A helical minibinder against the transcription elongation factor GreA

The chemical problem at this site on GreA was one of mixed character. Prolines and aliphatic side chains lay among serines, acids and lysines, so a binder had to cover greasy patches without leaving their polar neighbours unsatisfied. The binding effects that follow may be plausible, but they and the structures were computed, never measured.

The target sequence was: MTDDVQYMTQQKLDNLKAELDELENEKTPAIAKRIDEAKQMGDLSENAEYHAARDEMSWAKSRVIELKNLLDNAEIISEGKSSFVQIGSTVTVKINGKEKDYTIVGAQEADPVSGKISNESPLGSAFLGREKNEEIQVTLPSGVQVYKIVDIK

The starting minibinder, with 89 residues, was: MSAEDRRRLSALLALFEQNAEQLLELSGEEARELRKEVFSALEGIIYILFIGADEEEGEGYADAESLIAGLFRMRVRIEREIEELRRRQ

The binder's second helix made most of the contacts, running from the target's Glu120, past Pro112 and Ser121, to Ile95. Each variant was compared with the best design so far, the baseline.

We began with Gly44 to Ser and Ile51 to His, both in the second helix, after which the binder was predicted to bind far less tightly. Gly44 had grazed the target's Leu140 and Ser142, and Ile51 had rested on its Ile95 and Asn96. A polar imidazole may have suited Ile95 poorly, but no reliable pose emerged to check that.

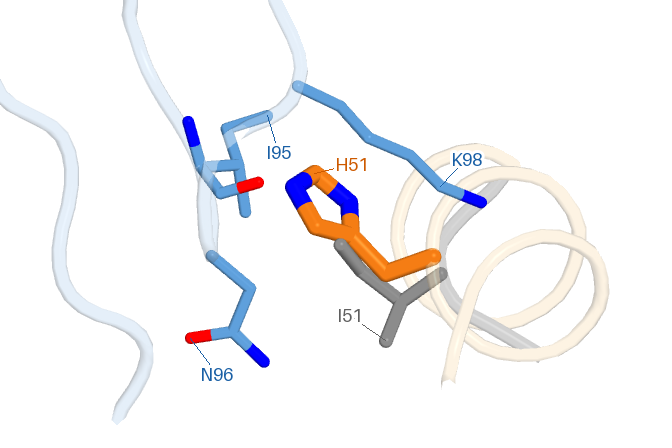
Ile51 to His overlaid on the earlier pose near target Ile95, Asn96 and Lys98, with the old side chain gray, the new orange and the target's residues blue. Only one of the repeated predictions is pictured each time, with dashes for its possible hydrogen bonds; the discussion ignores those that don't recur across predictions.

Under Ala3 to Glu in the first helix and Phe39 to Met in the second, predicted binding was severely impaired. Ala3 had no lasting contact, whereas Phe39 had covered the target's Ala110, Pro112, Ser118 and Ser121. The variant could not be placed with confidence; perhaps a flexible chain could not replace that flat ring.

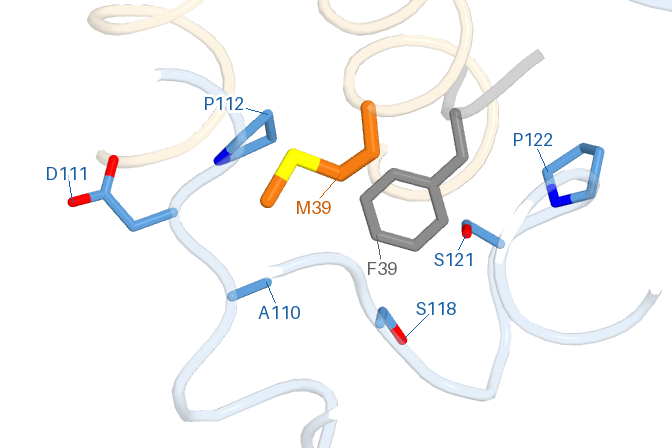
Phe39 to Met, with target Ala110, Pro112, Ser118 and Ser121.

For the variant with Glu25 to Met in the first helix and Gly44 to Tyr, computed affinity fell. The binder sat differently: Met25 reached the target's Tyr102 and Ile117, where the glutamate had made no contact, while Tyr44 held nothing. The bulky ring may not have fitted the original arrangement.

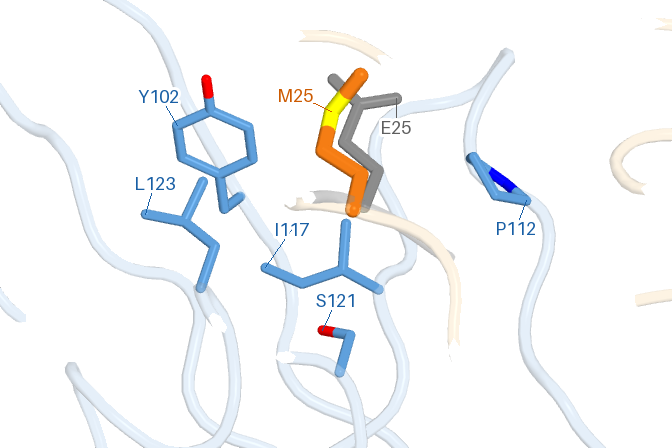
Glu25 to Met near target Tyr102 and Ile117, with the old binder overlaid on the new pose.

Leu26 to Thr, in a loop, and Arg32 to His, in the second helix, likely made a much looser binder, with no dependable pose predicted. Leu26 had been clear of the target, but Arg32 had paired with its Asp4 and leaned on Glu120. Histidine, shorter and mostly neutral, was probably a poor partner for those acids.

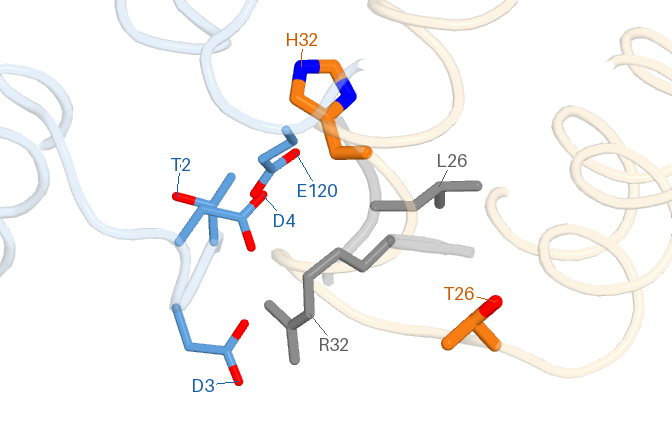
Arg32 to His and Leu26 to Thr overlaid on the earlier pose, with target Asp4 and Glu120.

Gly44 to Ala, with Met74 to Glu in the third helix, was expected to leave the binder far less able to bind. No trustworthy pose was found. One substitution added only a methyl beside the target's Leu140 and Ser142, and the other put a charge outside the interface, so the contacts offered no clear explanation.

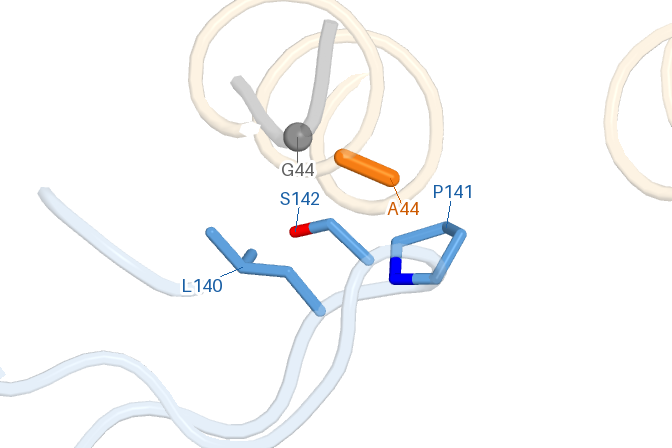
Gly44 to Ala overlaid on the earlier pose, with target Leu140, Pro141 and Ser142.

Next came Leu42 to Ile and Glu43 to Met, midway along the second helix, and their modelled effect was strongly unfavorable, leaving the pose uncertain. Leu42 had touched the target's Pro112. Glu43 had hydrogen-bonded to its Ser121 and the backbone of Leu123, a job that methionine, with no carboxylate, presumably could not do.

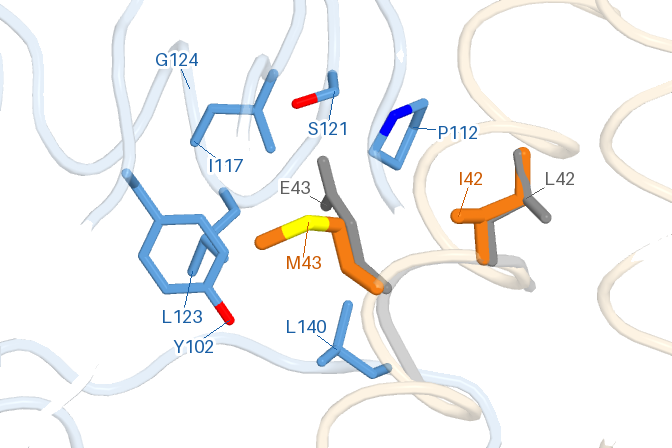
Glu43 to Met and Leu42 to Ile overlaid on the earlier pose, with target Pro112, Ser121 and Leu123.

Following Ile51 to Met and, in the third helix, Glu83 to Arg, the binder was predicted to hold far less tightly and had no convincing pose. Glu83 had been away from the interface. Methionine kept position 51 hydrophobic, so isoleucine's branched shape may have mattered against the target's Ile95.

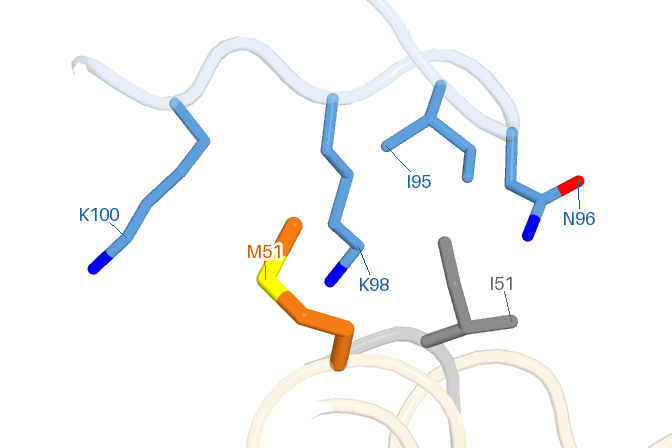
Ile51 to Met, with target Ile95, Asn96, Lys98 and Lys100.

Under Ile46 to Val in the second helix and Glu59 to Pro in the following loop, computed binding was impaired. Valine kept the contact with the target's Pro112 and added Val113, while proline newly brushed Gly143. Elsewhere the binder gained Pro141, but its Tyr47 left the target's Tyr147 and its Phe50 left Ile95, apparently a poor trade.

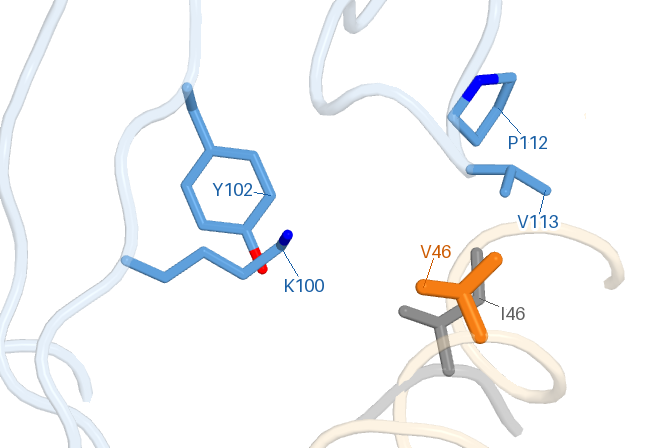
Ile46 to Val, with target Pro112 and Val113.

For the variant with Lys36 to Tyr in the second helix and Ala62 to Val in a loop, predicted affinity rose. Lysine had lain against the target's Glu120; tyrosine settled on Ser121 and Pro122, and Val62 made no steady contact. Aromatic rings pack well on proline, which may explain the gain. The binder's Leu67 and Leu71 also reached the target's Pro141, although the salt bridge to Asp4 and the hydrogen bond to Gln145 disappeared. This became the baseline.

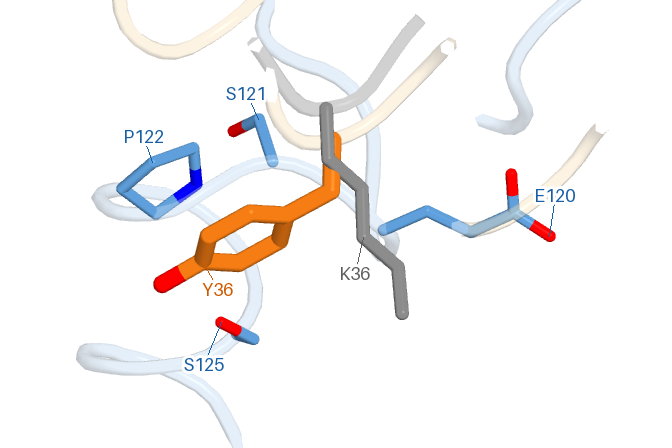
Lys36 to Tyr, with target Glu120, Ser121 and Pro122.

Gly44 to Ser, with Glu55 to Asp in a loop, likely made a tighter binder, by the prediction. Position 55 stayed off the target. Where glycine had only skimmed the surface, serine nestled against the target's Pro141 and Ser142 and hydrogen-bonded to the Ser142 backbone, a plausible source of the gain. The binder's Val62 also met Ser142, and its Tyr47 regained the bond to Gln145. Serine had fared badly alongside His51 in the starting design, so context evidently mattered. Both substitutions joined the baseline.

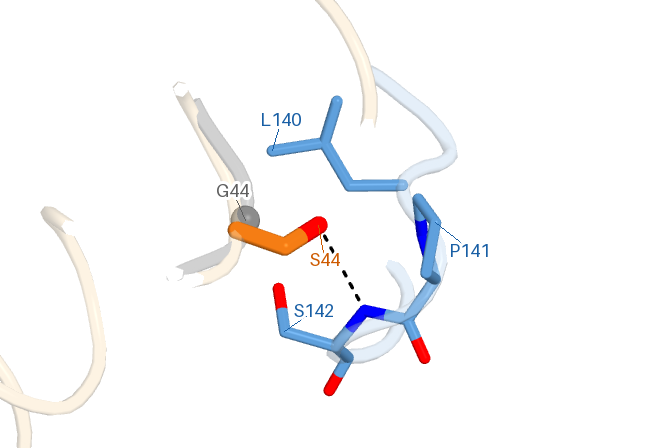
Gly44 to Ser, with target Leu140, Pro141 and Ser142.

Ser40 to Gly, in the second helix, and Ile51 to His were expected to leave the binder much less able to bind. Ser40 had touched the target's Pro122, while Ile51 had packed against its Ile95 and Lys100 and made backbone hydrogen bonds to Asn96 and Lys98. The pose shifted, and neither replacement kept a contact. Glycine may also have destabilized the helix.

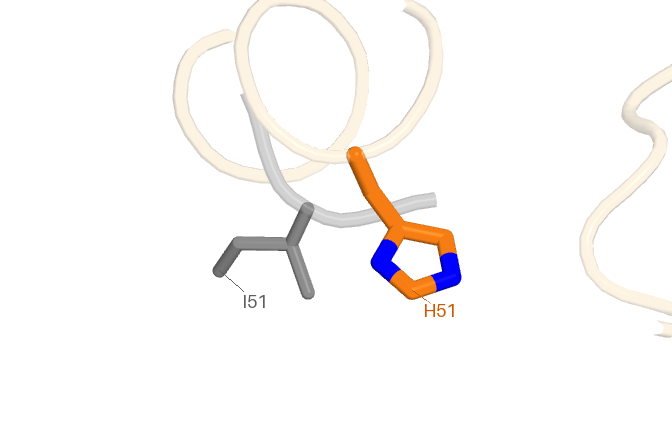
Ile51 to His, with the old binder overlaid on the new pose and no target residue near enough to draw.

With Arg8 to Ala in the first helix and Phe39 to Met, the modelled effect was unfavorable. Position 8 touched the target in neither form. Methionine kept the target's Ser121 and found Pro112 but gave up Ala110 and Ser118, and the binder's Arg32 and Arg35 both lost Glu120. The ring may have helped seat that end of the helix.

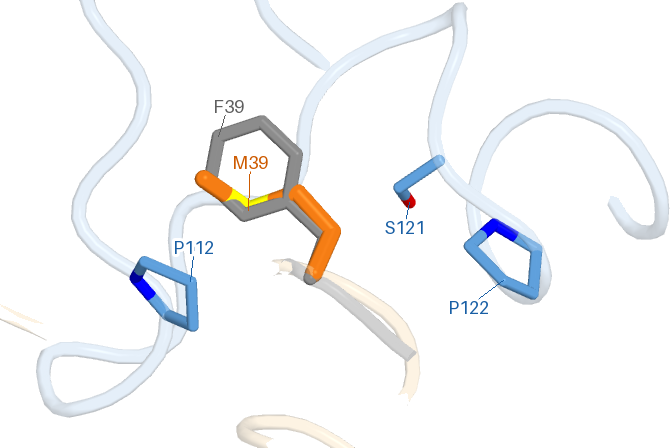
Phe39 to Met near target Pro112 and Ser121, with the old binder overlaid on the new pose.

Following Leu24 to Asp in the first helix and Tyr36 to Arg, the binder was predicted to bind far less tightly. Leu24 had come to rest on the target's Ala107 and Gln108, which aspartate abandoned, and arginine merely grazed Glu120 and Pro122. A positive charge near that acid seemingly could not repay the lost packing.

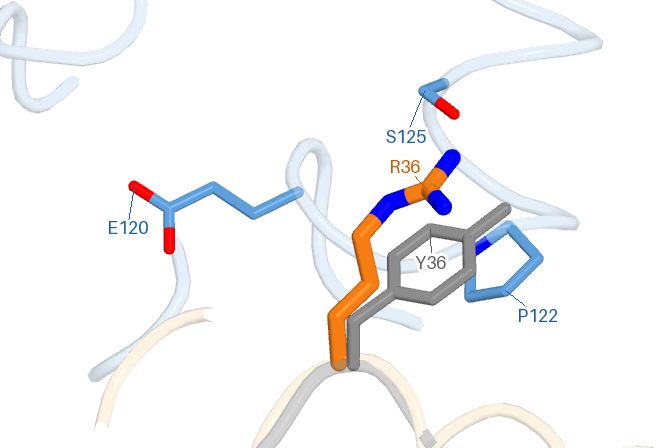
Tyr36 to Arg near target Glu120 and Pro122, with the old binder overlaid on the new pose.

Under Arg32 to Met and Ile51 to Ala, computed binding was badly impaired and the pose moved. Methionine let go of the target's Glu120, and alanine scarcely reached Ile95 and Asn96. Removing charge at one end of the helix and bulk at the other probably loosened both.

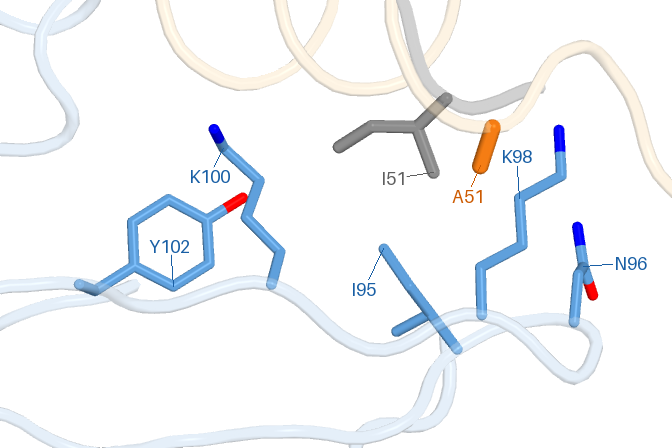
Ile51 to Ala, with target Ile95, Asn96 and Lys100.

For the variant with Tyr36 to Leu and Phe39 to Gln, predicted affinity fell sharply. Leucine lay on the target's Glu120 instead of Ser121 and Pro122, and glutamine retained only Ser121. Neither seemed to supply the broad face of an aromatic ring.

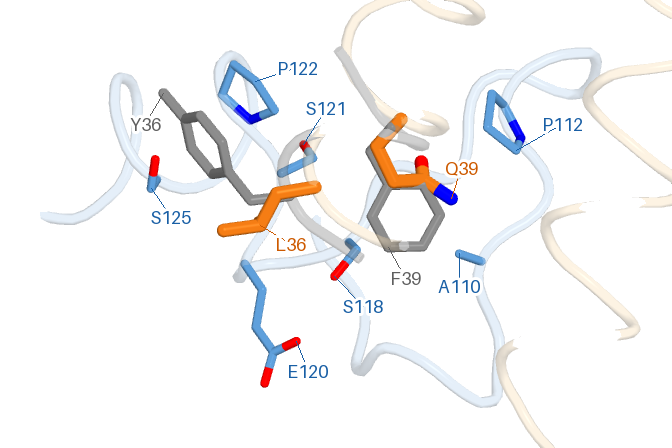
Phe39 to Gln and Tyr36 to Leu, with target Ala110, Ser118, Glu120, Ser121 and Pro122.

Glu43 to Pro with Ile51 to Val likely made a far looser binder, for which no credible pose was computed. Proline removed the carboxylate that had bonded to the target's Ser121 and Leu123 and could have kinked the helix, while valine offered Ile95 a shorter side chain.

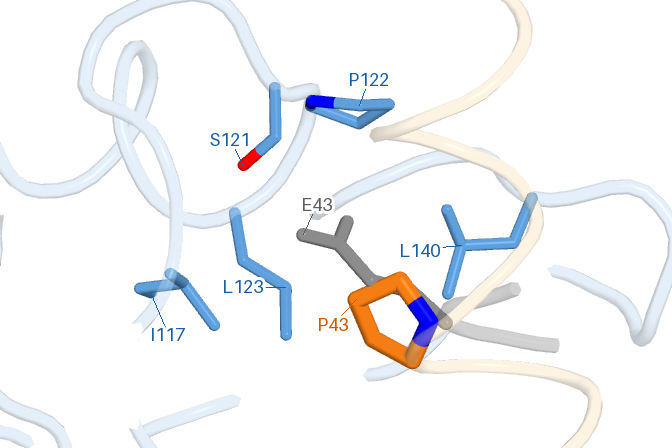
Glu43 to Pro overlaid on the earlier pose, with target Ser121, Pro122 and Leu123.

The best design therefore carried Lys36 to Tyr, Gly44 to Ser, Glu55 to Asp and Ala62 to Val. It was predicted to bind far better than the start, through a confidently modelled interface.

Its sequence was: MSAEDRRRLSALLALFEQNAEQLLELSGEEARELRYEVFSALESIIYILFIGADDEEGEGYVDAESLIAGLFRMRVRIEREIEELRRRQ

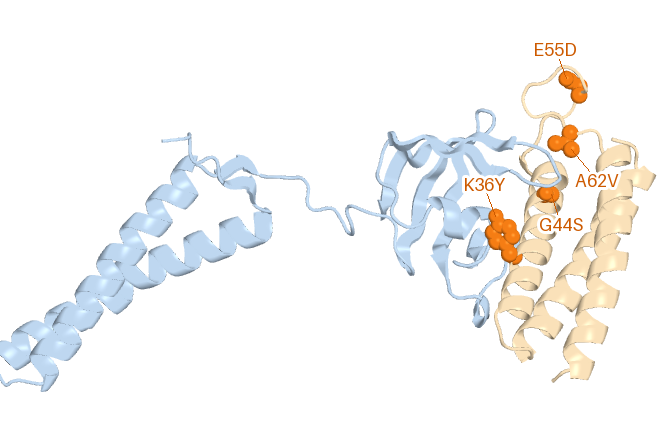
The final complex, with the target pale blue, the binder pale orange and the substituted side chains as orange spheres.

What did this target want? Substitutions always came in pairs, so individual roles remained inferences, but the predictions favored a second helix with aromatic rings at 36 and 39, covering the target's Pro122 and the patch around Ala110 and Ser121. They favored glutamate at 43 to hydrogen-bond with the target's Ser121 and Leu123, serine at 44 for its Ser142 backbone, and isoleucine at 51 against its Ile95. The binder's Arg32 and Arg35 complemented the target's Glu120, its Tyr47 bonded to Gln145, and its Leu24 added nonpolar cover on Ala107. The predictions argued against giving up either ring, removing the carboxylate at 43, putting a bulky residue at 44, or replacing Ile51, even with a close chemical relative.